# Mutating a minibinder against a Streptomyces beta-hydroxylase domain protein

The target was an aspartyl/asparaginyl beta-hydroxylase domain-containing protein from Streptomyces.

Target sequence: MVTTLPTAATAAQTGPRRAEVLNQVARLADLEESAVERMRAEALGAPTRGVVAYGEYQSGGWWTTSLLNHSGDPHDVVIGDGRPRPTSLLEEMPATARFLDSLGLDFMYVRLARLEPHSYLWEHRDYADLWETDRHRLHIPLVTNPSAVLVTAGARVHMAAGALWRLTPSQAHGVCNTTGPDRLHLIADVYADDAYQAWPPARTCTTGTRRTCRR

Starting binder sequence: MTFEEKIKRFKELVKEYKKDPDLADEFIDIQMQINRDLYDELEKQGYYENDPEIGEEIKRKWVKEFLKSL

Here is the predicted structure of the unmutated complex.
Amino acid sequence: MVTTLPTAATAAQTGPRRAEVLNQVARLADLEESAVERMRAEALGAPTRGVVAYGEYQSGGWWTTSLLNHSGDPHDVVIGDGRPRPTSLLEEMPATARFLDSLGLDFMYVRLARLEPHSYLWEHRDYADLWETDRHRLHIPLVTNPSAVLVTAGARVHMAAGALWRLTPSQAHGVCNTTGPDRLHLIADVYADDAYQAWPPARTCTTGTRRTCRR
Amino acid sequence: MTFEEKIKRFKELVKEYKKDPDLADEFIDIQMQINRDLYDELEKQGYYENDPEIGEEIKRKWVKEFLKSL
């Protein structure tokens, strides 16, 4: 029989409790090693003078450069409405572009984010209404190390390379890269639509489901 | 530890954890503890029950000033 909790509609329909939000820091899919290697090579070869974002929350050393945004300017780090377009940087990254296309997701914004050694982004919350009804945030680590740690809801998580991860930014979250080397992630905001609801295919690593992370 | 003691310890750790990887875990733990205290206080004052953006703006200003003082 279905084991859904007998709930007031509010509890079942209003979004997760804090424990459920912790489960949404999740490894959603394993990625082909050669695809990650090609994207890594492109990202490391990019002329990335990023833009400082979140200046109030960072120690320094966080840089962002855009791949898919609403202006086509790689230095525009604003998450806008509407259909995004490739930036001049993504045009120089064809393997990354092909990988993004292969996901079959509707992107809102895609960026490269670099975090230097000894750098941190202090814990903060983004607006919940942007993430519960509108979009999800995905991470693809391209260059990372065990000292690169996400802190969320009192837990520490290392997002290992070779996988696609989901975060829930409406909960308090921060990141630290204590000893290095550089951490370089592809970060994608995707629309919360039918394409996302069906994704990834039945082989996911999420808690509390019959889905599996691999085959 | 009191909030003031956590702040003092964080200021020490931010200078030292780069030289000693064994301190990195404590550096992260103290930051997490400071953040919990900040959120607990703002929640007690009602800022996250009434308008969570007000609470987050207050915290943003505190963090900005704190990081500038390091």
């Amino acid at each position: 029989m279905v084991t859904t909790l007998p709930t007031a509609a509010t509890a079942a329909q209003t979004g997760p409790r804090r424990a459920e939000v912790l489960n949404q820091v999740a490894r959603l899919a394993d990625l082909e090693e050669s695809a990650v290697e090609r994207m890594r090579a492109e990202a490391l070869g990019a002329p990335t003078r990023g833009v400082v974002a979140y200046g109030e929350y960072q120690s320094g050393g966080w840089w962002t450069t855009s791949l898919l945004n609403h202006s086509g300017d790689p230095h525009d780090v604003v998450i806008g409405d509407g259909r995004p377009r490739p930036t001049s940087l993504l045009e120089e990254m064809p393997a990354t572009a092909r990988f993004l296309d292969s996901l079959g997701l509707d992107f809102m914004y895609v960026r490269l984010a670099r975090l230097e050694p000894h750098s941190y982004l202090w814990e903060h919350r983004d607006y919940a209404d942007l993430w519960e009804t509108d979009r999800h945030r995905l991470h693809i680590p391209l260059v990372t190390n065990p000292s690169a740690v996400l802190v969320t809801a009192g837990a520490r998580v290392h997002m290992a390379a070779g996988a696609l991860w989901r975060l829930t930014p409406s909960q308090a979250h921060g990141v630290c890269n204590t000893t290095g080397p550089d951490r370089l992630h592809l970060i994608a905001d995707v629309y919360a639509d039918d394409a996302y609801q069906a994704w990834p295919p039945a082989r996911t690593c999420t808690t509390g489901t019959r889905r599996t992370c691999r085959r | 530890m009191t909030f003031e003691e956590k702040i003092k310890r964080f200021k020490e750790l931010v200078k030292e954890y780069k030289k000693d990887p064994d301190l990195a875990d404590e550096f992260i733990d103290i930051q997490m503890q400071i953040n919990r205290d900040l959120y607990d206080e703002l929640e007690k004052q009602g800022y996250y029950e009434n308008d969570p953006e007000i609470g987050e703006e207050i915290k943003r200003k505190w963090v900005k000033e704190f990081l500038k003082s390091l």

All structures and outcomes described here were computed, not measured.

## Trial 1

The binder's second helix received I to R at position 28 and N to E at position 35. I28 had rested against target V149, R156, C176 and T178, while N35 had hydrogen-bonded to target W122 and E123.

The variant ranked far worse than the starting design. No reliable pose emerged, but repulsion was plausible, since the new charges matched those of target R156 and E123, respectively.

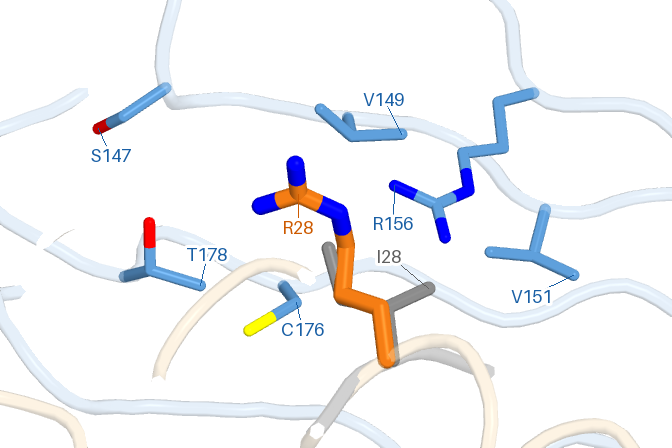
I to R at position 28, overlaid on the earlier pose, with the old side chain gray, the new orange, and target residues including R156 and C176 blue. Here and below, any dashes link polar atoms that lie close in one sampled model; the text counts only contacts that most of the models share.

## Trial 2

N to K at position 35 came with K to H at position 59. Both old residues had hydrogen-bonded to target E123, and N35 also to target W122.

The predicted effect was strongly negative. In a shifted pose, K35 kept the same neighbors and H59 touched target H124, but the hydrogen bonds were gone, a likely cause.

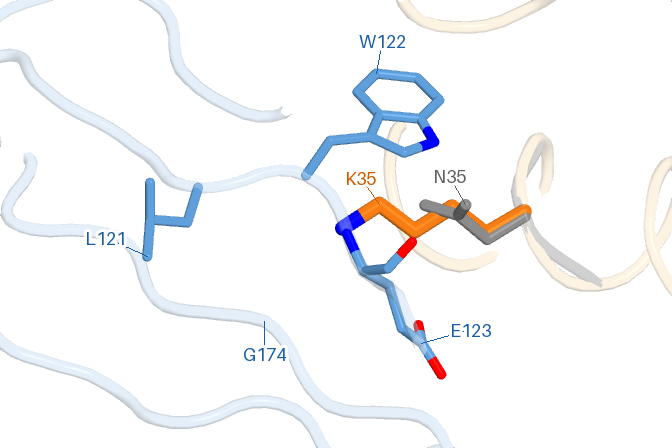
N to K at position 35, near target W122 and E123.

## Trial 3

I to V at position 28 shortened the side chain beside target C176, and E to S at position 53 replaced one lying against target Y127.

The ranking was essentially unchanged, so the starting design stayed. V28 retained only target R156 and C176, and S53 made no lasting contact. A new salt bridge between binder R60 and target E56 may have compensated.

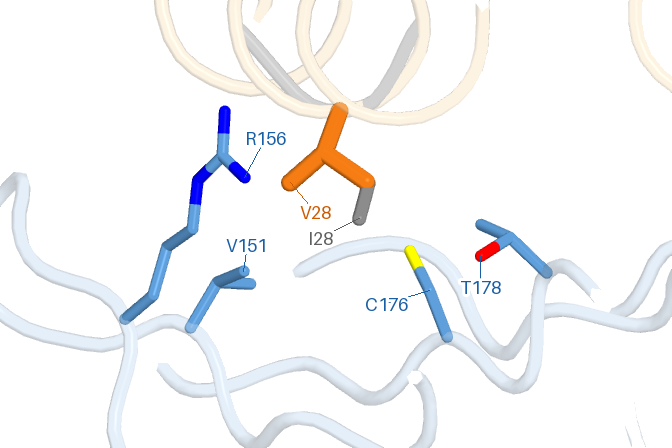
I to V at position 28, near target R156 and C176.

## Trial 4

The third helix received E to D at position 53 and R to M at position 60. E53 had touched target Y127; R60 had contacted target E56 and hydrogen-bonded to target Y57.

This variant ranked better and became the best design so far, carrying both mutations forward. D53 added a hydrogen bond to the target's A128 backbone, and M60 settled against target Y57, W122 and H124. Flexible, nonpolar methionine suits aromatic surroundings, though either mutation could have supplied the gain.

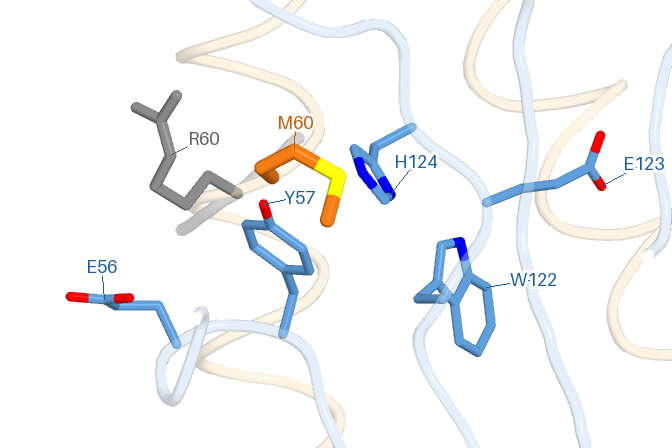
R to M at position 60, near target Y57, W122 and H124.

## Trial 5

K to E at position 18, in the first helix, accompanied N to H at position 35. K18 had touched target H118, and N35 had hydrogen-bonded to target W122.

The pair ranked far below the best design so far. Both replacements preserved those contacts, leaving no clear local explanation, although the pose moved and binder Y39 left target R125 and A172.

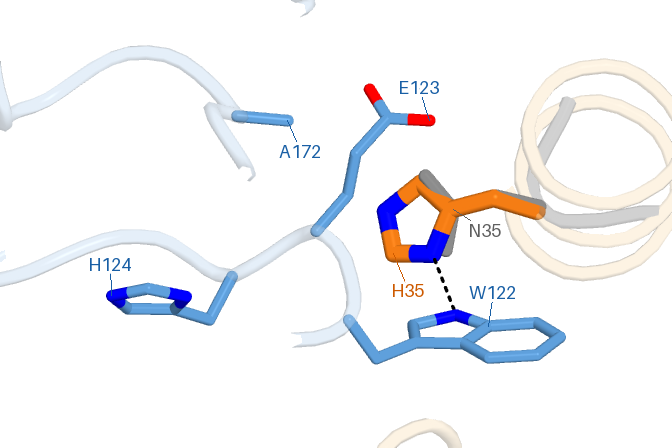
N to H at position 35, near target W122 and E123.

## Trial 6

Next came I to M at position 28 and N to K at position 35. I28 had lain against target R156, C176 and T178, and N35 against target W122 and E123.

These mutations were predicted to impair binding severely, and the binder could not be placed reliably. Every replacement of N35 had now accompanied a steep drop, suggesting that its small, neutral amide fitted especially well.

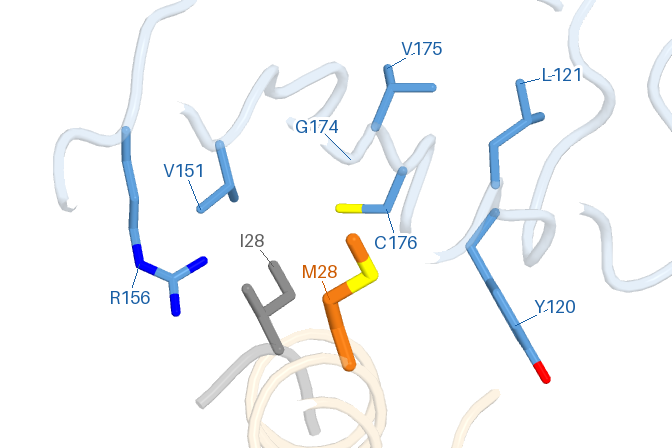
I to M at position 28, near target R156 and C176.

## Trial 7

Q to V at position 31 was paired with E to M at position 43. Q31 had leaned on target W122, whereas E43 had no stable partner.

The result was far inferior by the score. V31 still touched that tryptophan and M43 remained free, but binder N35 and Y39 lost packing contacts. Valine, branched near the backbone, may have fitted this stretch of helix poorly.

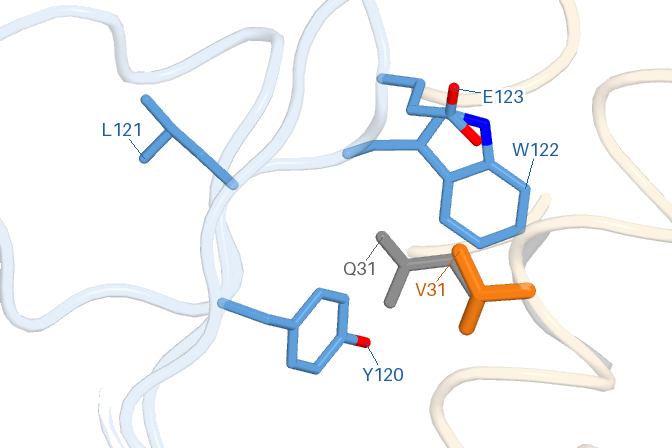
Q to V at position 31, near target Y120 and W122.

## Trial 8

The mutations were D to Y at position 29 and E to S at position 56. D29 had formed a salt bridge with target R156; binder E56 had touched target H124 and hydrogen-bonded to the target's R125 backbone.

The design ranked lower. Y29 and S56 only grazed their respective arginines, so losing either polar interaction could have been responsible.

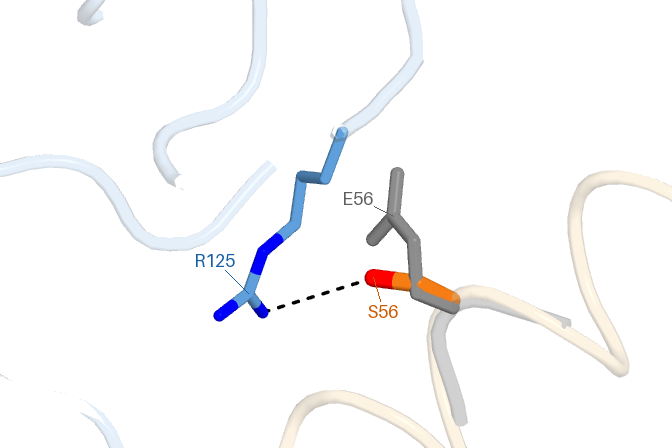
E to S at position 56, near target R125.

## Trial 9

I to H at position 28 joined Q to N at position 31. I28 had contacted target R156, C176 and T178, and Q31 target W122.

The predicted effect was negative. H28 hydrogen-bonded to target T178 and N31 kept the tryptophan contact, but binder Y17, P21 and A24 lost packing. The new bond perhaps failed to repay that loosening.

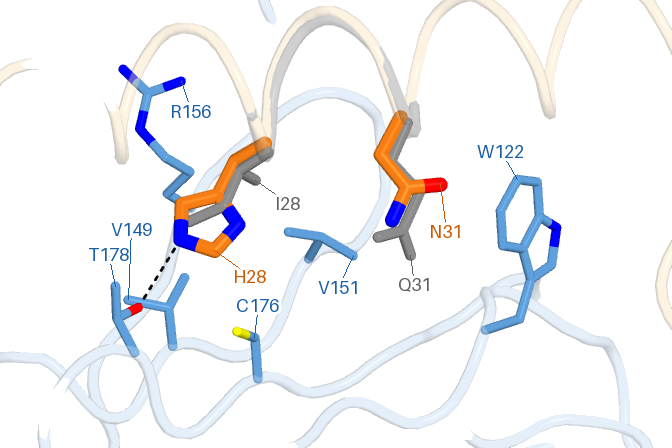
I to H at position 28 and Q to N at position 31, near target W122, C176 and T178.

## Trial 10

K to M at position 18 and Q to M at position 31 replaced residues touching target H118 and W122, respectively.

The variant ranked about level and was not kept. Both contacts survived, and M31 also reached target Y120. Packing lost at binder P21 and D25 may have offset that addition.

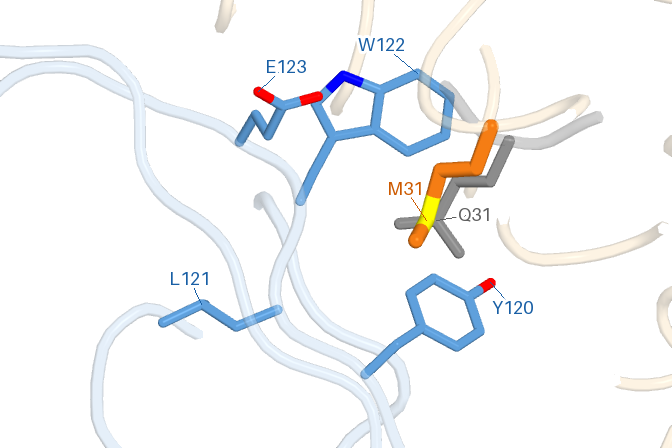
Q to M at position 31, near target Y120 and W122.

## Trial 11

D to E at position 53, a reversion, came with K to A at position 59. D53 and K59 had hydrogen-bonded to the target backbone at A128 and E123, respectively.

This combination ranked much lower. Neither new residue held a lasting contact. Together with trial 2, this suggested a need for lysine's long reach at position 59, although neither trial isolated it.

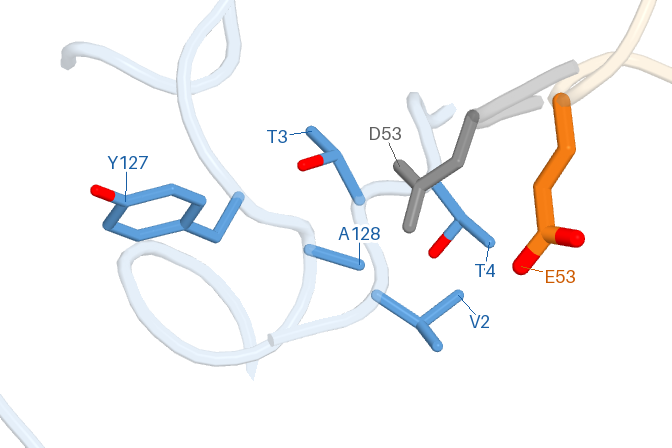
D to E at position 53, near target Y127 and A128.

## Trial 12

D to K at position 25 accompanied E to D at position 56. D25 had formed a salt bridge with target R156, and binder E56 had bonded to the target's R125 backbone.

Predicted binding was greatly impaired. K25 kept a hydrogen bond through its own backbone but lost the salt bridge. D56 traded its hydrogen bond for a salt bridge with target R125, which apparently could not make up for the losses.

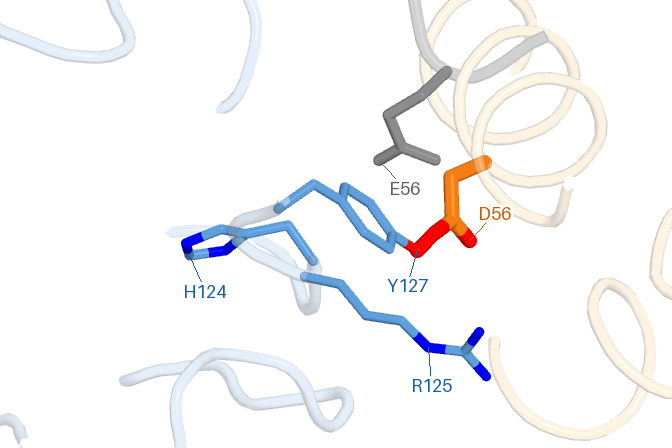
E to D at position 56, near target H124 and R125.

## Trial 13

A to K at position 24 was combined with Y to F at position 39. A24 had sat against target T178, and Y39 against target R125 and A172.

The variant was inferior by the score. K24 gained a hydrogen bond to target S147, but F39 disengaged and binder D53 lost its hydrogen bond. The tyrosine hydroxyl may have helped position that region.

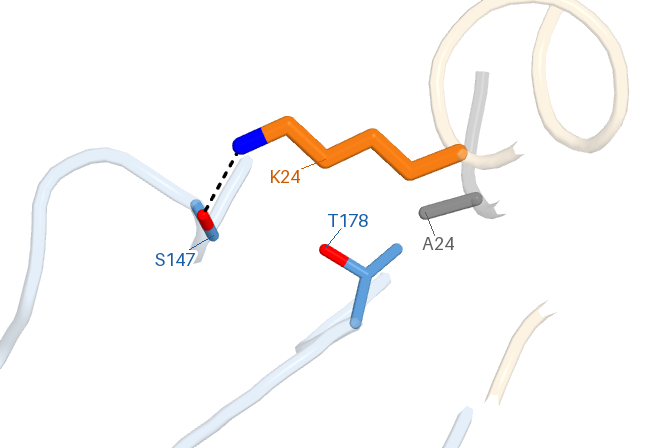
A to K at position 24, near target S147 and T178.

## Trial 14

E to Q at position 56 came with L to V at position 70, the binder's last residue. Binder E56 had engaged target H124 and R125, while L70 had only brushed target Y120.

The pair ranked worse. V70 had no stable partner, and Q56 touched target R125 without the backbone hydrogen bond. Since serine and aspartate had also lost that bond, it probably required both glutamate's length and its carboxylate.

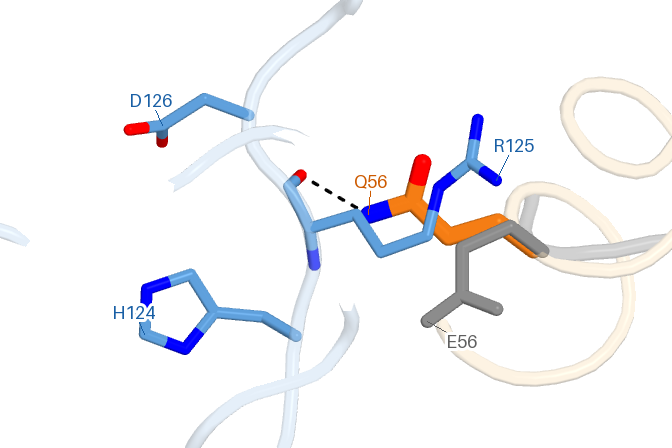
E to Q at position 56, near target H124 and R125.

## Trial 15

P to L at position 21 and Q to M at position 31 altered residues resting on target T179 and W122, respectively.

The predicted effect was neutral, and neither mutation was retained. L21 kept its partner, while M31 spread across target Y120, W122 and C176. Binder D25 and Y39 lost packing, possibly cancelling any benefit.

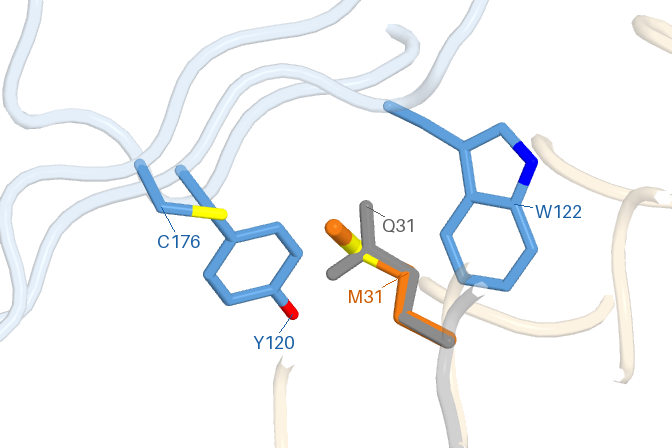
Q to M at position 31, near target Y120, W122 and C176.

## Trial 16

D to R at position 25 joined Y to L at position 39. D25 had paired with target R156, and Y39 had touched target R125 and A172.

The design ranked far lower. R25 put a positive charge beside target R156, and L39 made no steady contact. As in trial 12, charge reversal at position 25 was a likely contributor.

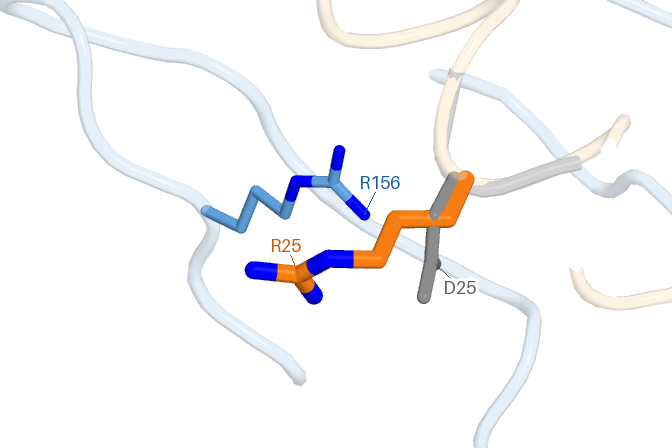
D to R at position 25, near target R156.

## Trial 17

M to Y at position 32 came with Y to L at position 48, in a loop. M32 had contacted target V151 and G154; Y48 had only skimmed target R125.

The pair was predicted to improve binding, and both were kept. Y32 lay against target G154 and C213, while L48 had no lasting contact. Binder D25 gained a salt bridge with target R211, and binder D29 bonded to the target's R214 backbone. Engaging the target's C-terminal segment probably helped, though neither mutation was tested alone.

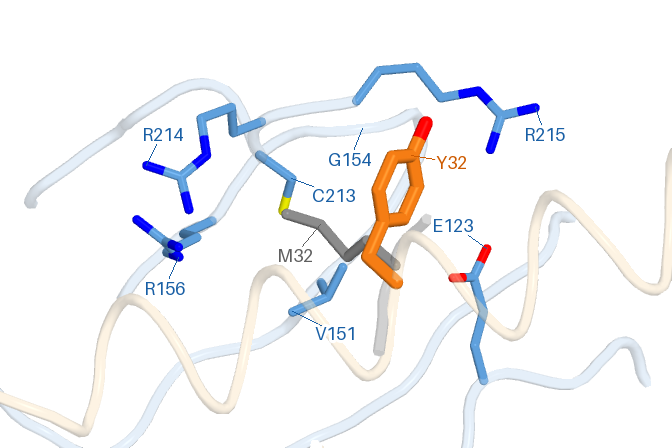
M to Y at position 32, near target G154, C213 and R214.

## The resulting design

The best design overall came from trial 17 and ranked higher than the start, with a confidently predicted interface. It carried Y32, L48, D53 and M60.

Final binder sequence: MTFEEKIKRFKELVKEYKKDPDLADEFIDIQYQINRDLYDELEKQGYLENDPDIGEEIKMKWVKEFLKSL

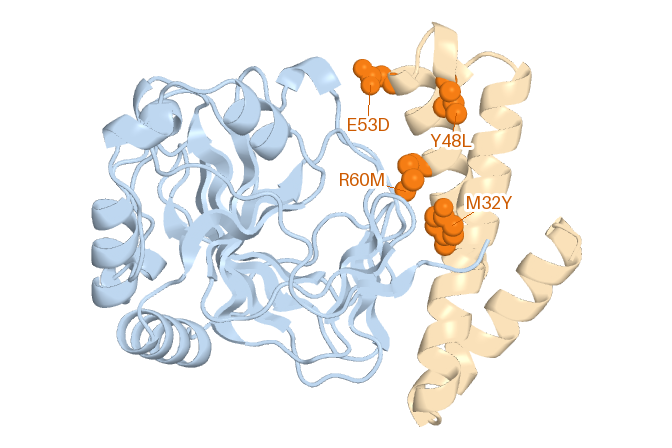
The final complex, with the target pale blue, the binder pale orange and side chains differing from the start as orange spheres.

## What this target wants from a binder

Because mutations came in pairs, preferences at single positions remain inferences. The predictions favored surrounding target W122 with nonpolar binder residues (F10, I34, M60, V63, F66 and L67), alongside a hydrogen-bonding asparagine at position 35. They also favored binder aspartates at 25 and 29 facing target arginines, and binder D53, E56 and K59 along the target loop from E123 to A128. Tyrosines at binder positions 32 and 39 featured in the best design, while isoleucine or valine appeared acceptable at 28, and glutamine or methionine at 31.

On the binder, the predictions argued against positive charge at 25, arginine, histidine or methionine at 28, shorter side chains at 31, and replacing N35, Y39, E56 or K59.